# Fitting a nanobody to the helices and strands of DsrH

The site on DsrH, a sulfur relay protein from Gammaproteobacteria, posed a problem of mixed chemistry. Nonpolar side chains lay among hydroxyl groups and carboxylates, so a binder had to cover a greasy surface without leaving polar groups cut off from both water and a partner. All structures here were modelled, and every effect on binding is a computed prediction rather than a measurement.

Target sequence: MTLHTLNRAPSNAALLADCLRACSSGDTLLLIEDGAYCALAGQPIAWPIGVTVCALAADVAARGLDNRLASSIEQVDDAGFVQLCCEHARVISWY

Starting nanobody: EVQLVESGGGVVQPGGSLRLSCVASRIDFSTKIMAWYRQTPGNQRDWLATILHTGRTFYADSVKGRFTVSRDNAKNTVYLQMNSLRPEDTALYYCRDLNDGYWGQGTLVTVSS

In silico complex, binder last:
């Protein structure tokens, strides 16, 4: 199981596409920094089947995105981020 | 091969300070998320602090305000500045590359009179 972090907005379509292509079933994708914009409801993003998609709560709040996220995307706090790092065999950073 | 080598541990009195270093080799250090952990005998390793490749930092509640993580990418080094040390901070301290899962061998910190 791999944890992926993505910190660029969906306007960086090439990075997003590379990240999604690298995800496998059982992986987790954590949206951080400007990647939080990928979590907005109505974004035309096809999340890979079997991949858990989360957003870092502090980054959602800092960008004013509270209550605007797609319902399938849960938020994690800072401790939850570190717990995800410990639970996965490796972490890949997309930036 | 990849190595993470911690140093700077030692014996210090309560209220004292220590600065730990972790030098990384044979990794692309500037791209890595680095973290510090500690372990007492018979317990799991406890997370203390994380520093992203961007320099952003996160801390466990138990050390927030007393410990500071920083990095110097030119030296492939991550640091842990530990202030206001207490006897319960006595532990083996490890650095970790969170991206690749590598651990250092640890440096011992003893806080006692």
């Amino acid at each position: 199981m791999t944890l992926h972090t993505l910190n660029r907005a969906p306007s960086n379509a090439a990075l997003l596409a590379d990240c999604l292509r690298a995800c496998s079933s059982g992986d987790t994708l954590l949206l951080i920094e400007d990647g939080a914009y990928c979590a907005l409801a109505g974004q035309p993003i096809a999340w890979p089947i079997g991949v858990t998609v989360c957003a870092l709560a502090a980054d959602v709040a800092a960008r004013g995105l509270d209550n605007r996220l797609a319902s399938s995307i849960e938020q994690v706090d800072d401790a939850g981020f570190v717990q995800l790092c410990c639970e996965h065999a490796r972490v890949i950073s997309w930036y | 091969e990849v190595q993470l080598v911690e140093s700077g541990g030692g014996v210090v009195q309560p209220g004292g300070s220590l600065r730990l270093s972790c030098v990384a080799s044979r990794i692309d250090f500037s791209t890595k998320i680095m973290a510090w952990y500690r372990q007492t005998p018979g317990n799991q390793r406890d997370w203390l602090a994380t520093i992203l490749h961007t320099g952003r930092t996160f801390y466990a509640d138990s050390v927030k305000g007393r410990f500071t993580v920083s990095r110097d990418n030119a030296k492939n080094t991550v640091y842990l500045q530990m202030n206001s040390l207490r006897p319960e901070d006595t532990a083996l301290y490890y650095c970790r590359d969170l991206n690749d899962g590598y651990w250092g061998q640890g440096t011992l910190v003893t806080v006692s009179s």

Numbering runs sequentially along each chain and follows no antibody scheme. In the starting model, the binder's framework residues Tyr37 and Trp47 rested on the target's helical Cys86 and Val82. CDR2 reached the target's Phe81, Tyr95 and Asp59, while CDR3 met its Cys85 and the strand carrying Val91 and Ser93. Each trial was made on the current lead and compared with it.

## The strand face around target Val91

Following the CDR1 mutation I33Y in trial 1, predicted binding was enhanced. The binder's Ile33 had only grazed the target's Phe81, Val91 and Ser93. Tyrosine packed against them and hydrogen-bonded to the target's Thr5 and Ser93. Its longer, flat side chain probably filled space that isoleucine had left open, and this variant became the current lead.

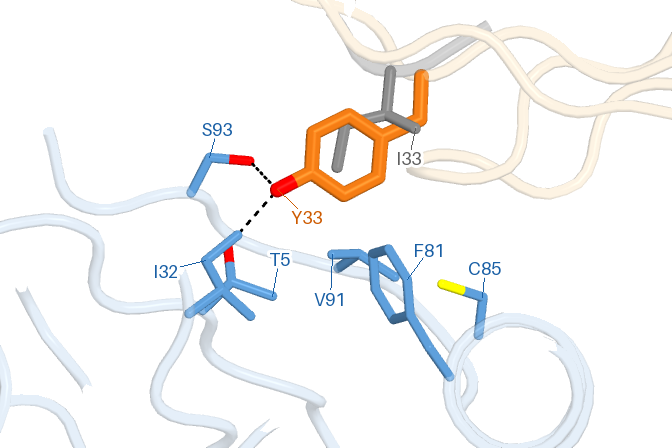
I33Y near target Thr5, Phe81, Val91 and Ser93, with the old side chain gray, the new one orange and target residues blue. Here and below, any dashes link polar atoms that lie close in one sampled model; the text goes by what most predictions agree on, which may be fewer bonds.

Trial 2 combined L52I in CDR2 with N99F in CDR3, and the variant was predicted to bind less avidly than the current lead. Binder Ile52 still touched the target's Phe81. Binder Asn99, however, had hydrogen-bonded to the backbone of target Val91, partly through its own main chain, whereas Phe99 merely lay against that residue, and the pose shifted. Losing a polar anchor was a plausible cause, though neither mutation was tested alone. Both were dropped.

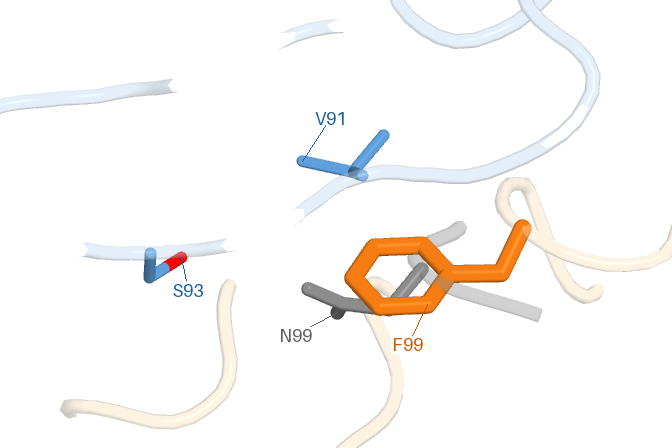
N99F beside target Val91 and Ser93.

## CDR2 and the acidic patch

After T54I and F58L in trial 3, the model showed a gain in predicted affinity over the current lead. Binder Thr54 had scarcely reached the target's Glu33, but isoleucine packed against it. Binder Leu58 kept the phenylalanine's contacts with target Asp78 and Phe81 while giving up target Leu56. Either change might have improved the fit, and both were carried forward.

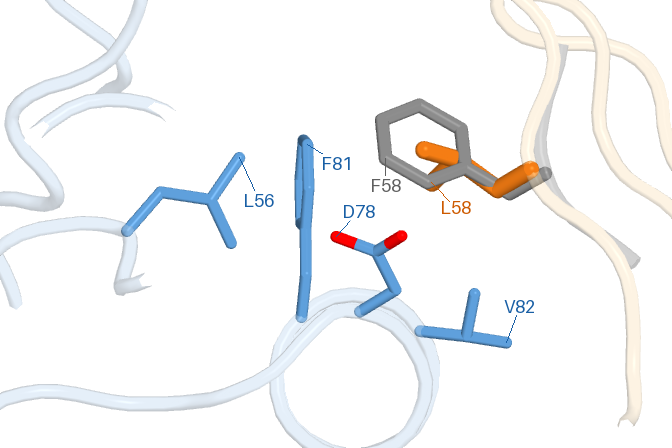
F58L among target Leu56, Asp78, Phe81 and Val82.

In trial 4, R56W was predicted to weaken binding sharply. The binder's Arg56 had lain along the target's Glu33 and formed salt bridges with it and Asp59. With tryptophan, no reliable binding mode emerged, presumably because a bulky neutral ring could not balance those carboxylates. Arginine stayed.

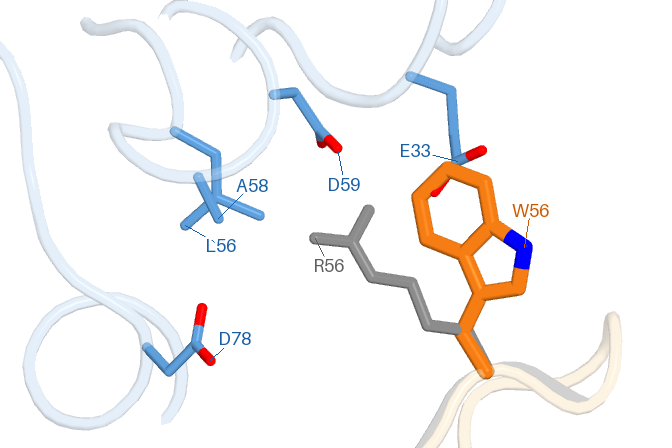
R56W laid onto the earlier design's pose, near target Glu33, Asp59 and Asp78.

## CDR3 and the helical cysteines

Following I54S and L98Y in trial 5, predicted binding was greatly reduced. The binder's Ile54 had rested on target Glu33 and its Leu98 on target Cys85, but the variant could not be placed with confidence. Serine offered less packing surface, and tyrosine may have crowded the helix. Their effects could not be separated, and neither was kept.

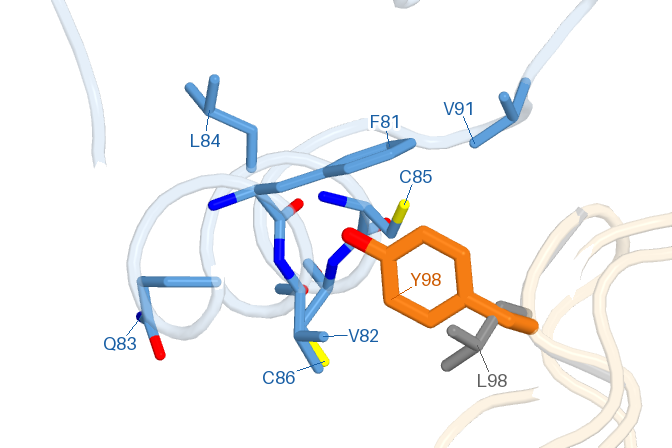
L98Y laid onto the earlier design's pose, beside target Val82, Cys85 and Cys86.

The L98F variant of trial 6 was expected to bind far less avidly than the current lead. Phe98 still met the target's Cys85, but contacts changed elsewhere. Binder Tyr33 traded target Cys85 for Ser93, Trp47 lost target Ala79, and Arg56 no longer packed along target Glu33. A rigid ring here seemed to disturb the seating of the wider interface, so leucine remained.

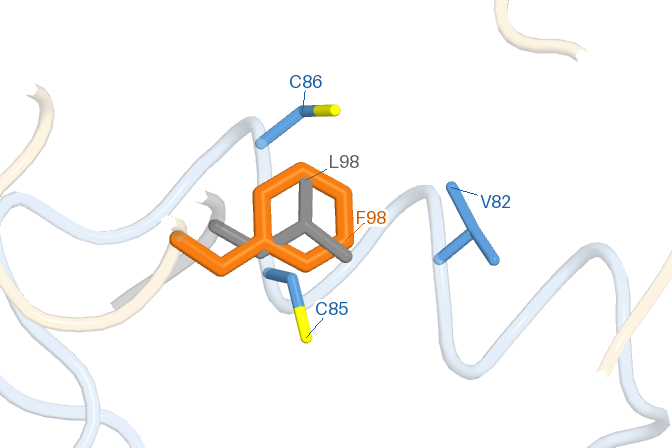
L98F beside target Val82, Cys85 and Cys86.

After R96T in trial 7, the binder showed predicted parity in affinity with the current lead. Its Arg96 had only brushed the target's Cys86, and threonine made no persistent contact, while binder Tyr33 picked up packing on target Ser93. This CDR3 arginine apparently contributed little, but with no gain the mutation was not adopted.

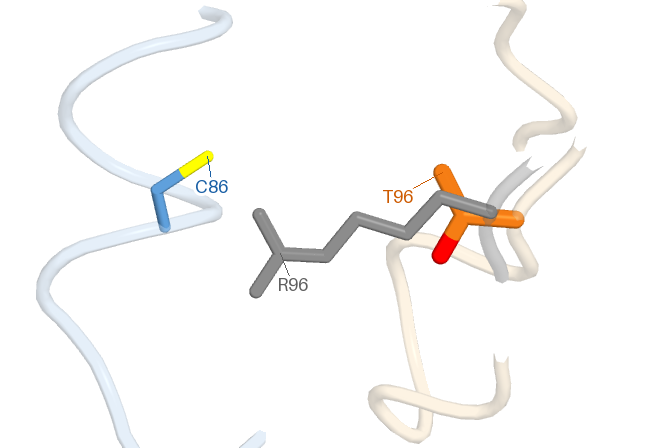
R96T near target Cys86.

## CDR2 against the target's loops

In trial 8, R56D was predicted to weaken binding severely. A carboxylate replaced the binder's positive partner for target Glu33 and Asp59, and no dependable pose was found. Charge repulsion probably compounded the loss of the salt bridges, and the mutation was discarded.

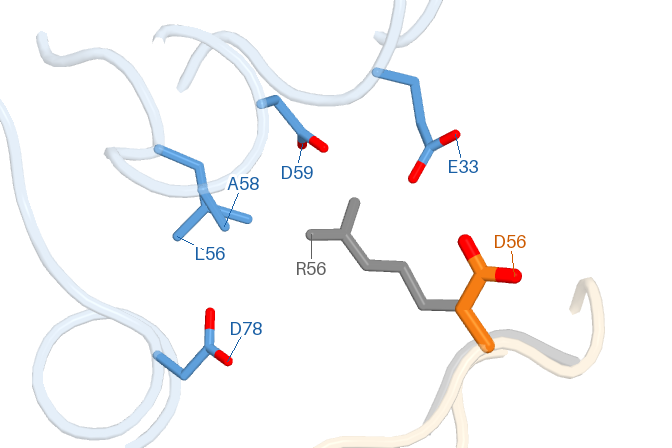
R56D laid onto the earlier design's pose, near target Glu33 and Asp59.

Following H53T in trial 9, modelled binding was much reduced. Threonine touched the target's Tyr95, as the binder's histidine had. Binder Tyr33 exchanged target Cys85 for Ser93, and Asn99 gained a hydrogen bond to that serine. These small shifts did not explain so large a loss, although a flat imidazole may suit a tyrosine ring better than a short, branched side chain does. Histidine was retained.

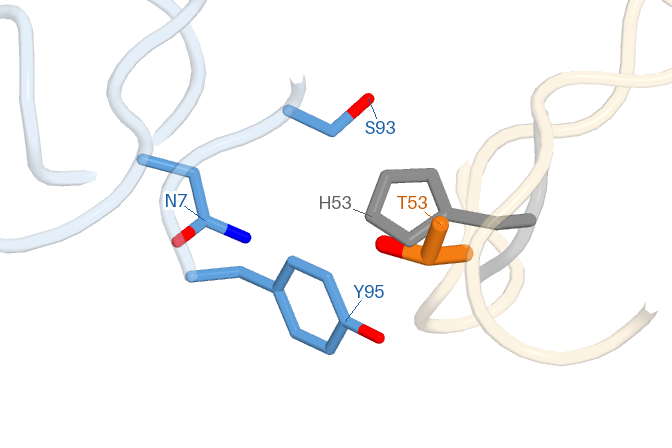
H53T near target Asn7, Ser93 and Tyr95.

Trial 10 paired I54T with R56Y, and the variant was expected to bind far less avidly than the current lead. It had no credible pose in place of the earlier contacts with target Glu33 and Asp59. Threonine had been tolerated at binder position 54 in the starting design, so suspicion fell on the missing arginine, without proof from this pair alone. Neither mutation was kept.

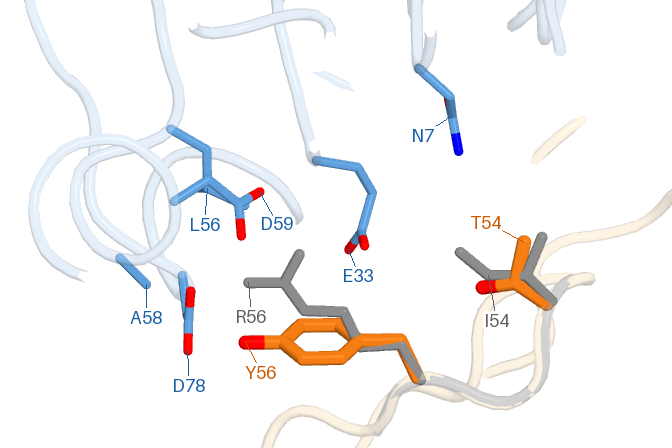
R56Y and I54T laid onto the earlier design's pose, near target Asn7, Glu33 and Asp59.

## CDR1, CDR2 and the surface around target Phe81

After Y33K in trial 11, the prediction was a large loss in affinity relative to the current lead. Binder Tyr33 had covered the target's Thr5, Phe81, Cys85 and Val91, with hydrogen bonds to Thr5 and Ser93. The lysine variant gave no trustworthy complex, probably because a flexible, charged chain suited this largely nonpolar patch poorly. Tyrosine stayed.

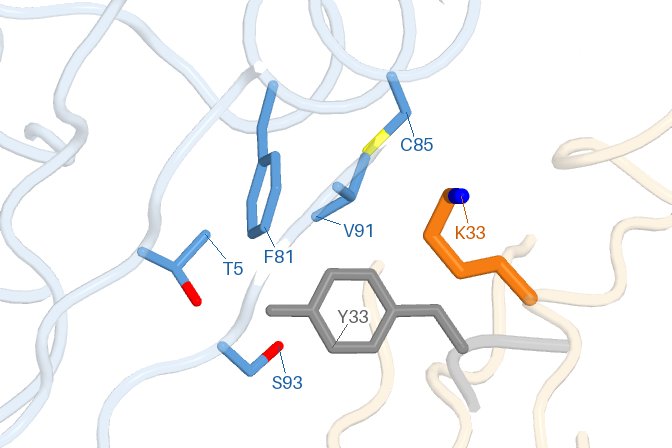
Y33K among target Thr5, Phe81, Cys85, Val91 and Ser93.

In trial 12, T31I and I54N together were predicted to strengthen binding. Binder Ile31, like the threonine before it, only skimmed the target's Tyr95. Asn54 replaced packing on target Glu33 with a hydrogen bond, while binder Tyr33 lost touch with target Cys85. An amide donor is a natural partner for a carboxylate, which suggested an explanation, but the asparagine was never tested alone. Both mutations entered the current lead.

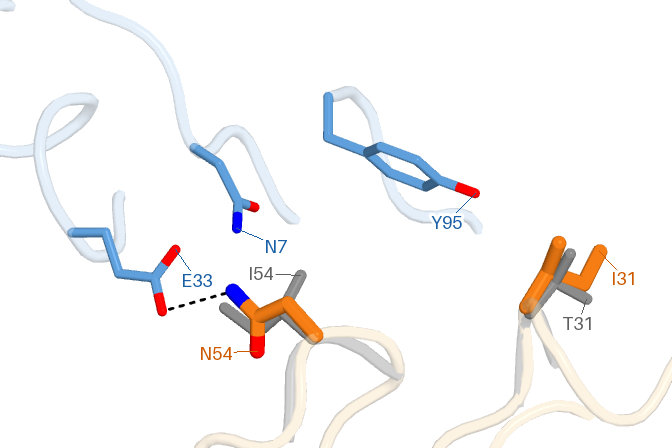
I54N and T31I near target Asn7, Glu33 and Tyr95.

Following I31V and L58F in trial 13, computed binding was reduced. Binder Val31 made only glancing contact with target Ser93 and Tyr95. The restored Phe58 regained target Leu56 alongside Asp78 and Phe81, and binder Asn99 added a hydrogen bond to target Ser93. The added contacts did not account for a loss. As in trial 3, the design with leucine fared better, but again a second mutation clouded the comparison. The pair was dropped.

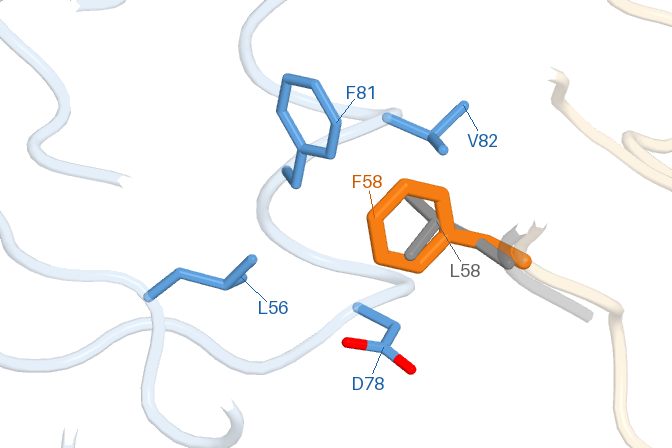
L58F among target Leu56, Asp78, Phe81 and Val82.

The Y33D variant of trial 14 was predicted to bind much less avidly than the current lead. Binder Tyr33 had hydrogen-bonded to target Thr5 and packed on it, Phe81, Val91 and Ser93, whereas aspartate left the pose unresolved. Taken with the lysine result, this suggested that neither charge could replace the ring, and the mutation was rejected.

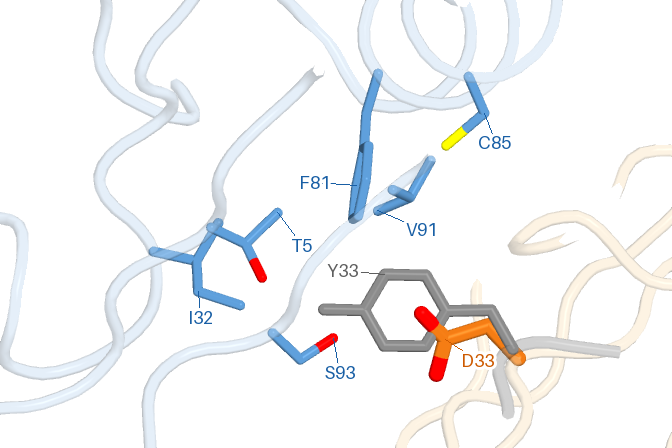
Y33D among target Thr5, Phe81, Val91 and Ser93.

After H53F and L98M in trial 15, the model showed a loss in predicted affinity relative to the current lead. Binder Phe53 kept target Tyr95 and added Ser93, while Met98 lay on target Cys85 as leucine had. The contacts offered no clear reason, though histidine's polarity or leucine's branched shape may have mattered. Neither mutation was carried forward.

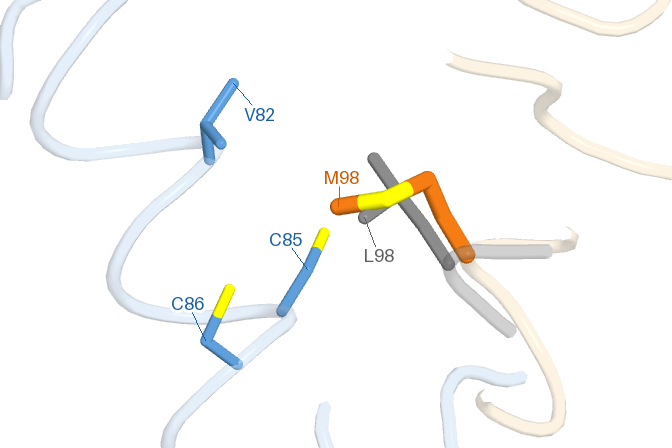
L98M beside target Val82, Cys85 and Cys86.

In trial 16, L52I with H53V was predicted to weaken binding greatly. Binder Ile52 still packed on target Phe81 and Val53 on target Tyr95, so the contacts were uninformative. Both new residues branch at the beta carbon and may have strained CDR2. That would fit the H53T result, although L52I could have contributed, and both were discarded.

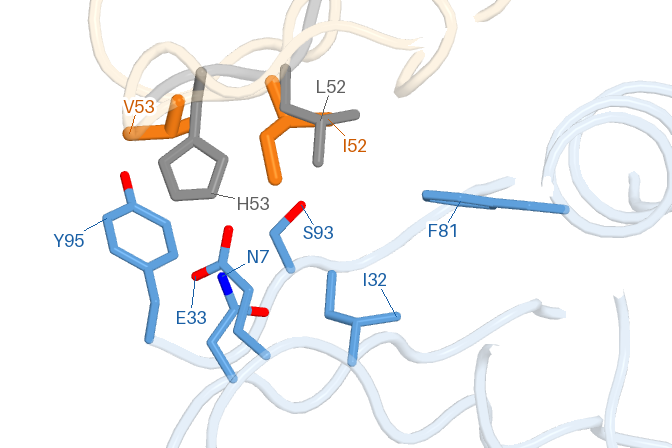
H53V and L52I near target Phe81, Ser93 and Tyr95.

Following Y33F in trial 17, predicted binding was essentially unaltered. Phenylalanine lost the hydrogen bond to target Thr5 but kept the packing on Thr5, Phe81, Val91 and Ser93. The ring, more than the hydroxyl, therefore seemed to explain the benefit of the binder's Tyr33, which was retained.

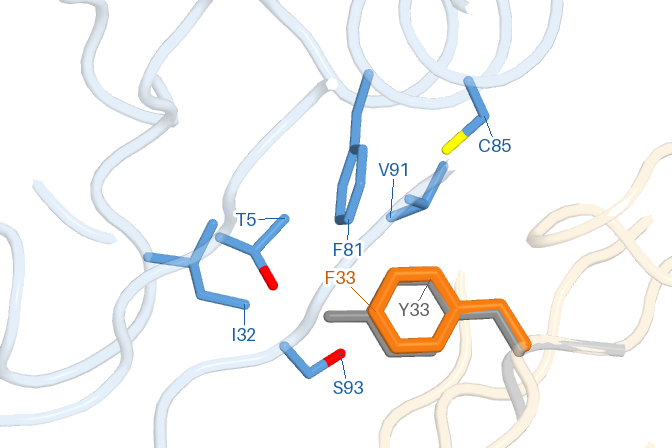
Y33F among target Thr5, Phe81, Val91 and Ser93.

## The interface as a whole

The best design came from trial 12 and carried T31I, I33Y, T54N and F58L. It had a confidently modelled interface and was predicted to bind far better than the starting nanobody.

Final nanobody: EVQLVESGGGVVQPGGSLRLSCVASRIDFSIKYMAWYRQTPGNQRDWLATILHNGRTLYADSVKGRFTVSRDNAKNTVYLQMNSLRPEDTALYYCRDLNDGYWGQGTLVTVSS

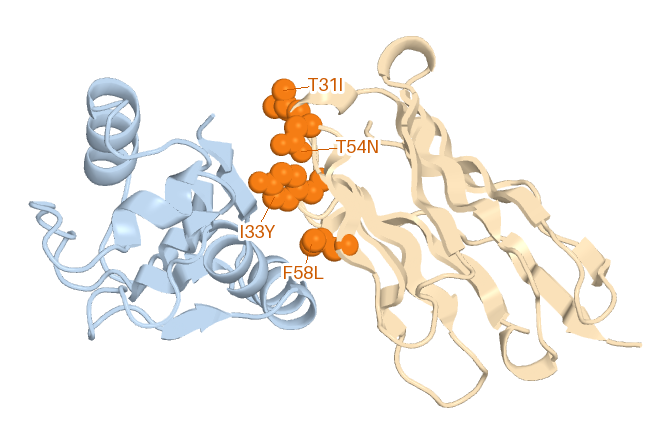
The final complex, with the target pale blue, the binder pale orange and side chains that differ from the start shown as orange spheres.

The predictions favored an aromatic ring, tyrosine or phenylalanine, at binder position 33, covering the target's Thr5, Phe81, Val91 and Ser93. They favored arginine at binder position 56, bridging target Glu33 and Asp59, along with His53 against target Tyr95 and Leu98 against target Cys85.

Support was less direct for the binder's Asn54 bonding to target Glu33, Asn99 holding the backbone of target Val91, and Leu52 and Leu58 packing on target Phe81, because these positions changed only in pairs. The same was true of binder Ile31, which made little contact. Framework Trp47 covered target Ala79 and Val82 but was never varied, and binder Arg96 appeared dispensable.

On the binder, the predictions argued against a charge at position 33, an acid or aromatic at 56, a short branched residue at 53 and a ring at 98. Extra contacts alone did not reliably improve predicted binding, and the models favored side chains that matched the local shape and charge of the target.